# Designing a minibinder against an ant CHCH-domain protein

The target is coiled-coil-helix-coiled-coil-helix domain-containing protein 7 from Attini ants, possibly one domain of it. Its binding site spans helices and adjoining loops, mixing hydrophobic, polar and charged side chains.

Target sequence: MDTGRDSNVTQRTDITSRHPLRRNQETDNPCYKEHLMSLKCLNSDKPREACQPYFNNYKNCKDFWASVRHERKSKGIEPYLPPPEERAKIKTDFLNSR

Starting binder, 87 residues: SLDFLYEIPGYNPYDPDFQIVADLLRLSGLSEDELRQAGILLVRLVNTKDKAERERIRNQIRAIAEKAGSKIIIKFLELDQDNFVAQ

Structure prediction before any mutation:
Amino acid sequence: MDTGRDSNVTQRTDITSRHPLRRNQETDNPCYKEHLMSLKCLNSDKPREACQPYFNNYKNCKDFWASVRHERKSKGIEPYLPPPEERAKIKTDFLNSR
Amino acid sequence: SLDFLYEIPGYNPYDPDFQIVADLLRLSGLSEDELRQAGILLVRLVNTKDKAERERIRNQIRAIAEKAGSKIIIKFLELDQDNFVAQ
């Protein structure tokens, strides 16, 4: 096999390693778990209707965090997207205040 | 490899909708040429707010997916009618 994979494994990870520190999916996407559930359903044998609740859940999650960013921007509170460690409390406080 | 996405104008790897596009393409079963074509259209879809233009873009992606037999992309497009991936 003339792929050279055994000798080049470290070099291949260099390309992907350029982005891991700058691209943290949960940091950048507060709804990443919800999206993964949607993709998992799409990649299954289930009919599309069975996947609608996962898509709805992702859309609701996106709408919530968009409203949080909007309010923080209007108040000048940076970062507009709260850091991950604050997100659970912000969500819980919202649900309790409804 | 999906490194070609970084060459597409308007692709933002730090935006969650674009990460979703990358994951969808990785699972799609498309050939390299089909990935490039669909990738350009999916990036444009994320960046487009106009409803009529989004529908035209979805139809172009659907044509690629139907020709390739990519059921995951077809299912995605049926569910994206409510702008699942949009700014």

All structures here are computed, and the binding verdicts drawn from them are predictions, not measurements. Each step makes one swap in the binder and is compared with the baseline, the best design so far.

## Step 1: L79->M

Problem: Binder loop residue L79 rests against target C51, Q52 and F55. Does L79->M retain, exceed or fall short of the baseline's binding?

Solution: It is predicted to exceed it, and is carried forward. Methionine keeps those partners and adds target R48, perhaps because its flexible, unbranched chain reaches further.

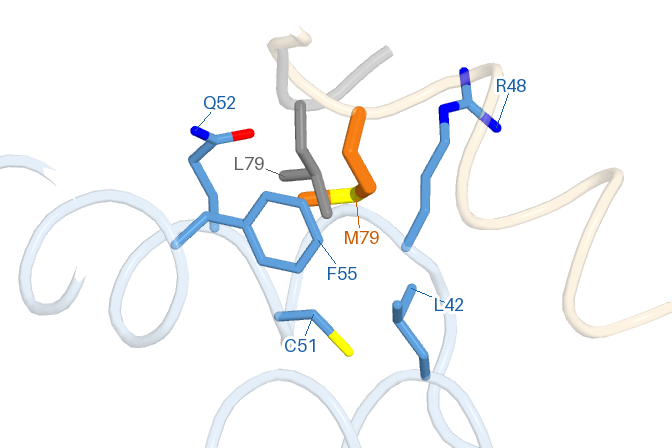
L79->M near target R48, C51, Q52 and F55, with the old side chain gray, the new one orange and target residues blue. Only one of the repeated predictions is pictured each time, with dashes for its possible hydrogen bonds; a bond that most other predictions lack is treated as absent in the text.

## Step 2: K75->M

Problem: K75, in binder helix 5, hydrogen-bonds to the target backbone at C41, S44 and K46 and touches L42 and R48. What is the expected outcome of K75->M?

Solution: Probably greatly diminished binding. The variant cannot be placed reliably, so its contacts are unknown. Losing the ammonium group that bonds to backbone carbonyls is a plausible cause.

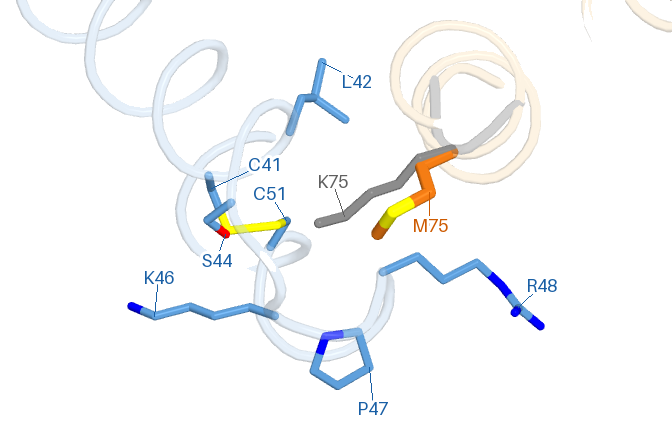
K75->M, overlaid on the earlier pose, near target C41, S44 and K46.

## Step 3: I20->Y

Problem: I20, in binder helix 2, touches target H35. Is there any binding benefit from I20->Y?

Solution: Yes, a large predicted benefit, and Y20 joins M79 in the baseline. The pose shifts, and tyrosine meets target H35, S38, L39, F55 and Y58, hydrogen-bonding to S38. Its ring probably fills space while its hydroxyl anchors it.

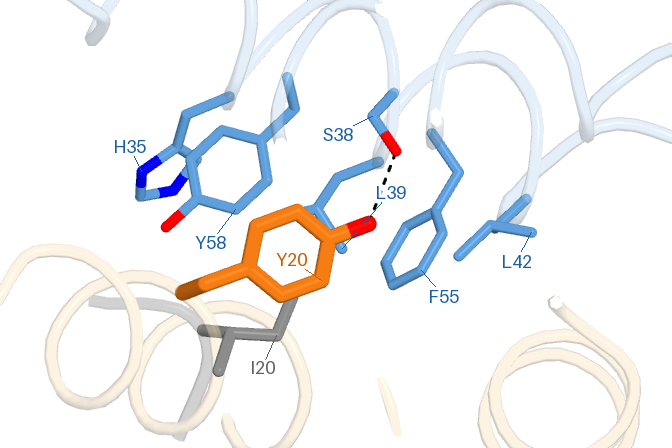
I20->Y among target H35, S38, L39, F55 and Y58.

## Step 4: F84->L

Problem: Binder loop residue F84 lies against target F55 and Y58. True or false: F84->L would outperform the baseline.

Solution: False, it is predicted to underperform badly. Leucine keeps target F55 but loses Y58, suggesting that a broad ring is needed to span both aromatics.

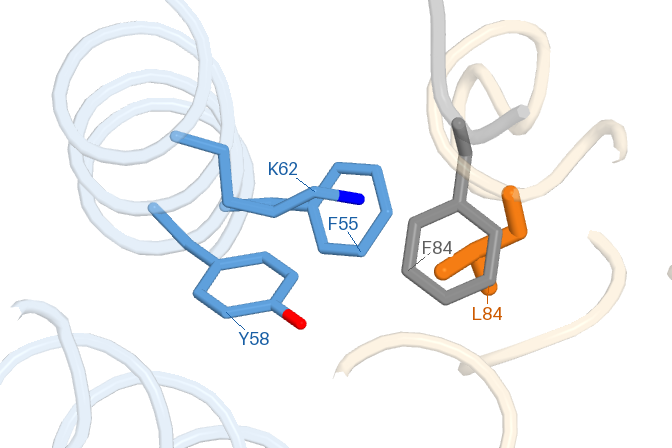
F84->L beside target F55 and Y58.

## Step 5: M79->A

Problem: Binder M79 now contacts target L42, R48, C51, Q52 and F55. What does M79->A do to affinity?

Solution: It reduces predicted affinity. Alanine touches only target F55, and its methyl group probably leaves the patch underfilled.

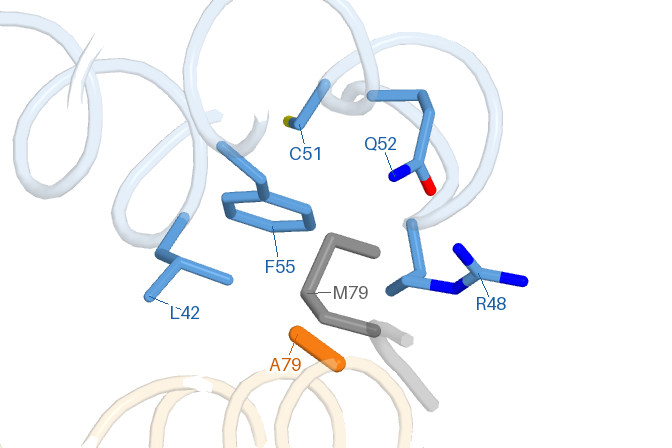
M79->A near target L42, R48, C51, Q52 and F55.

## Step 6: N83->F

Problem: The backbone of binder loop residue N83 hydrogen-bonds to target K62. Is the N83->F variant a stronger binder than the baseline, or a weaker one?

Solution: A weaker one, as modelled. Phenylalanine keeps that bond and adds target F55 and Y58, but the pose shifts and binder P16 and D17 lose their backbone bonds to target Y58. That cost may outweigh the added packing.

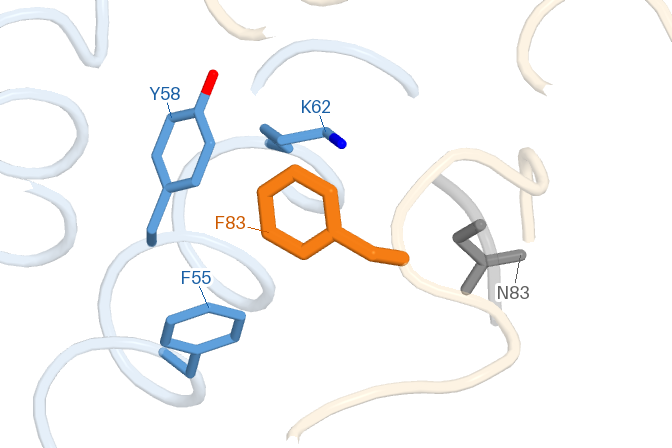
N83->F near target F55, Y58 and K62, with the old binder overlaid on the new pose.

## Step 7: M79->L

Problem: Binder M79 lies among target L42, R48, C51, Q52 and F55. With binder Y20 present, does M79->L retain, exceed or fall short of the baseline's binding?

Solution: It is predicted to fall short. Leucine loses target L42 and keeps the rest. As in step 1, the branched chain seems to fit less well.

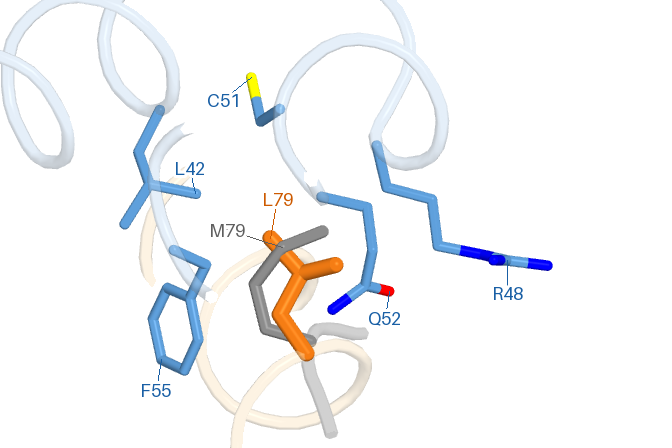
M79->L beside target L42, R48 and F55.

## Step 8: K75->Y

Problem: Binder K75 leans on target L42 and bonds to the backbone of target C41, L42, S44 and K46. What outcome is expected from K75->Y?

Solution: Probably diminished binding. Tyrosine touches target L42 and R48 but makes none of those bonds. Together with step 2, this suggests that packing cannot replace lysine's charged tip.

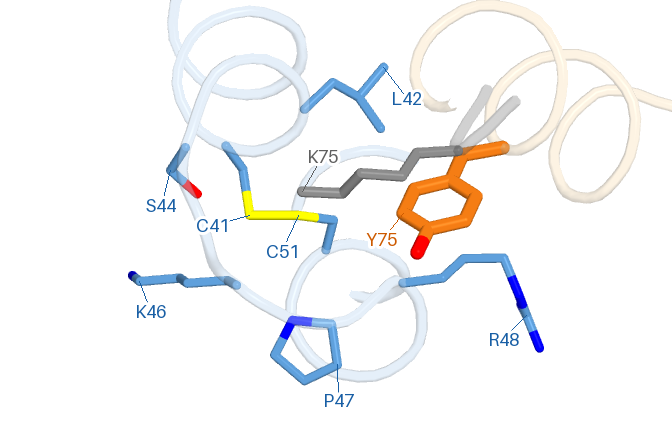
K75->Y near target C41, L42, S44, K46 and R48.

## Step 9: P16->Q

Problem: P16, in binder helix 2, touches target K62, and its backbone bonds to target Y58. Does P16->Q bring any binding benefit?

Solution: Neither benefit nor harm is predicted, so proline stays. Glutamine keeps both contacts, plausibly because a backbone bond needs no particular side chain.

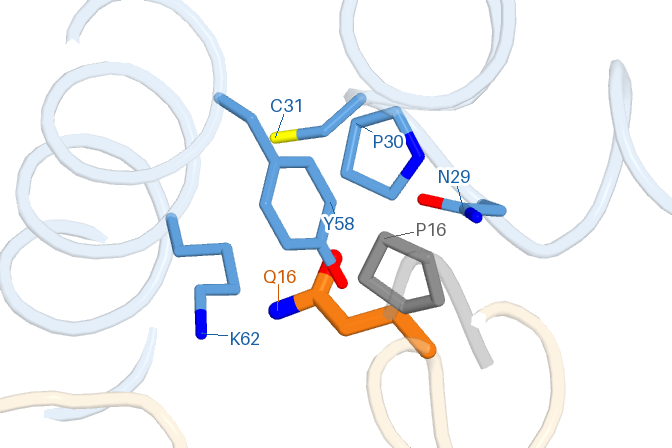
P16->Q near target N29, Y58 and K62.

## Step 10: D23->N

Problem: D23, in binder helix 2, touches and hydrogen-bonds to target H35. True or false: D23->N would bind better than the baseline.

Solution: False, it is predicted to bind far worse. No dependable bound arrangement emerges, so contacts cannot explain the drop. Asparagine is similar in shape but neutral, which points to the lost charge.

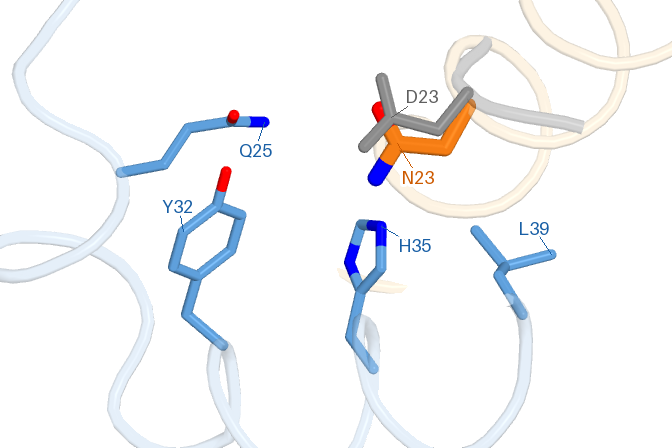
D23->N, overlaid on the earlier pose, near target Y32, H35 and L39.

## Step 11: Y20->F

Problem: Binder Y20 sits among target H35, S38, L39, F55 and Y58, bonding to S38. What does Y20->F do to affinity?

Solution: It sharply reduces predicted affinity. The ring keeps most neighbours and gains target L42, but loses F55 and the S38 hydrogen bond. With isoleucine also far behind, the hydroxyl appears to be crucial.

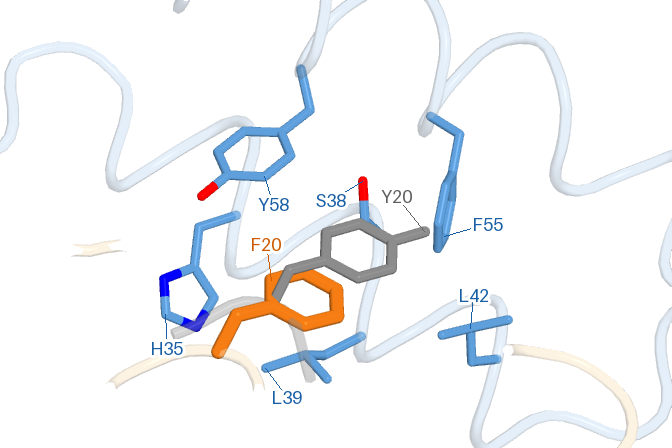
Y20->F among target H35, S38, L42 and F55.

## Step 12: D23->E

Problem: Binder D23 hydrogen-bonds to target H35. Which better describes the D23->E variant: stronger than the baseline, or weaker?

Solution: Neither; predicted binding is about equal, and aspartate stays. Glutamate gives up target H35 and rests on L39. Set beside step 10, this suggests that negative charge matters more than that particular bond.

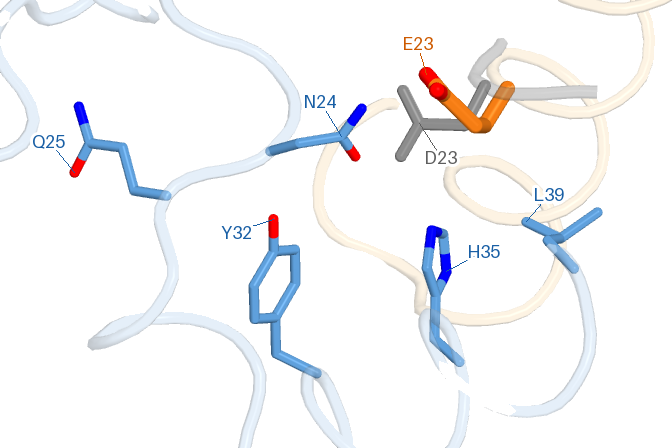
D23->E beside target H35 and L39.

## Step 13: D17->W

Problem: D17, in binder helix 2, forms a salt bridge with target K62 and bonds to target Y58 through both side chain and backbone. Does D17->W retain, exceed or fall short of the baseline's binding?

Solution: It is predicted to fall far short. Tryptophan touches target F55, Y58, K59 and K62 but loses those polar links. Binder N83 and F84 also lose contacts, possibly through crowding.

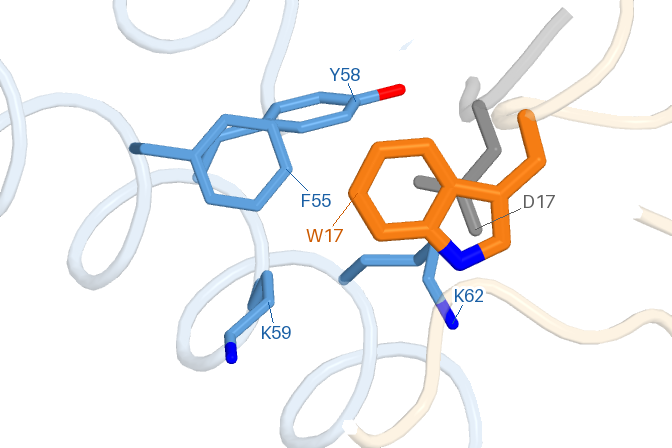
D17->W near target F55, Y58, K59 and K62.

## Step 14: D17->M

Problem: Binder D17 pairs with target K62 and Y58. What is the expected binding outcome of D17->M?

Solution: Probably diminished binding. Methionine touches target K62 without a salt bridge or hydrogen bonds. Both replacements lack the carboxylate, the likely shared cause.

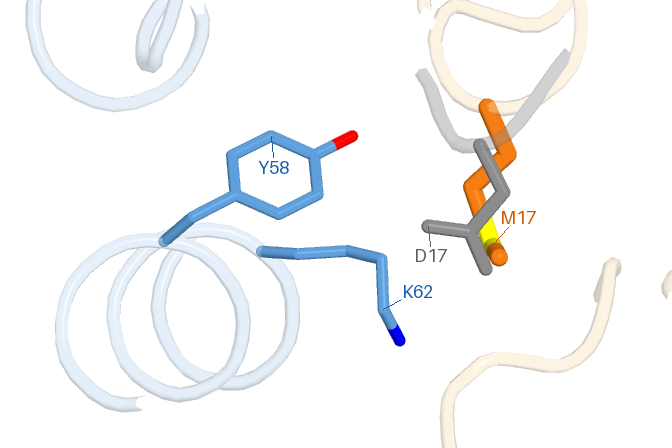
D17->M beside target Y58 and K62.

## Step 15: M79->F

Problem: Binder M79 nestles against target L42, R48, C51, Q52 and F55. Any binding benefit from M79->F?

Solution: None; it is a predicted liability. Phenylalanine keeps the same partners, but the pose shifts and binder P16 and D17 lose their backbone bonds to target Y58. The rigid ring may fit only by displacing the binder.

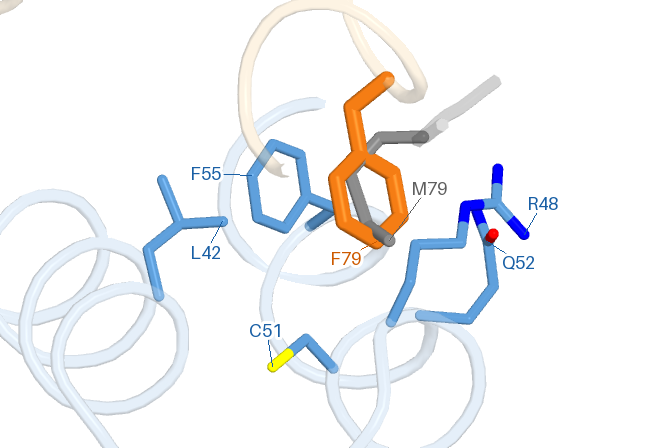
M79->F among target L42, R48, C51, Q52 and F55.

## Step 16: L27->Y

Problem: L27, in binder helix 2, rests on target L39. True or false: L27->Y would outperform the baseline.

Solution: False, it is expected to underperform. Tyrosine loses target L39 and only grazes N43, perhaps because it is too large for leucine's place.

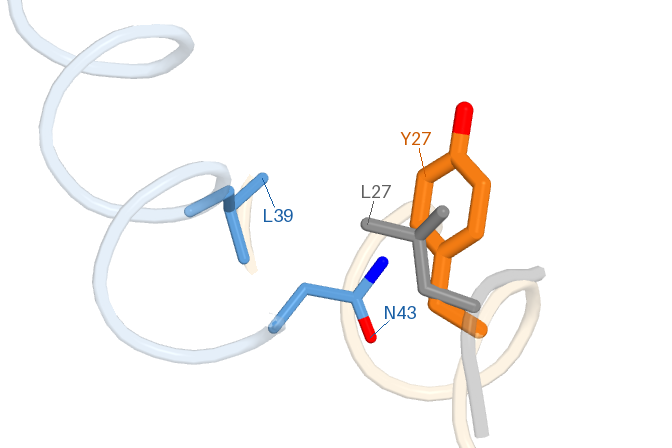
L27->Y near target L39 and N43.

## What the target wants from a binder

The best design carries L79->M and I20->Y. It has a confidently modelled interface and is predicted to bind far better than the start.

Final binder: SLDFLYEIPGYNPYDPDFQYVADLLRLSGLSEDELRQAGILLVRLVNTKDKAERERIRNQIRAIAEKAGSKIIIKFLEMDQDNFVAQ

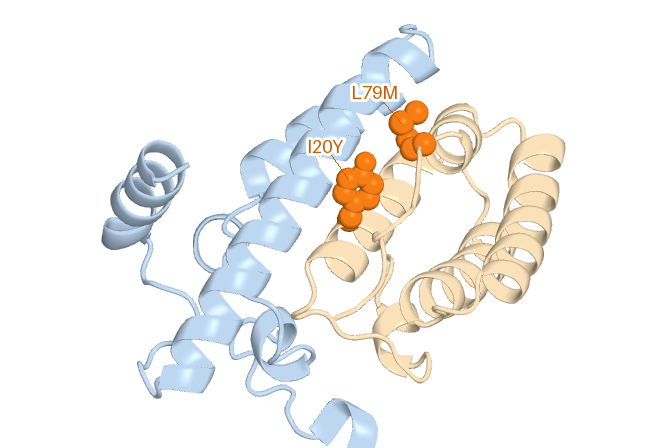
The final complex, target pale blue and binder pale orange, with the side chains from L79->M and I20->Y as orange spheres.

The predictions favor close packing over target L39, L42, F55 and Y58. On the binder, that means tyrosine at 20, whose hydroxyl reaches target S38, flexible methionine at 79, phenylalanine at 84 and leucine at 27.

Around this patch they favor charged binder residues: lysine at 75 to bond with the target backbone, aspartate at 17 for target K62 and Y58, and either acidic residue at 23. Binder position 16 accepts proline or glutamine.

They argue against removing those charges or the hydroxyl at binder position 20, shrinking 79 or 84, and placing aromatic rings at 17, 27, 75, 79 or 83. Extra packing appears to be a poor trade here when it costs hydrogen bonds or a salt bridge.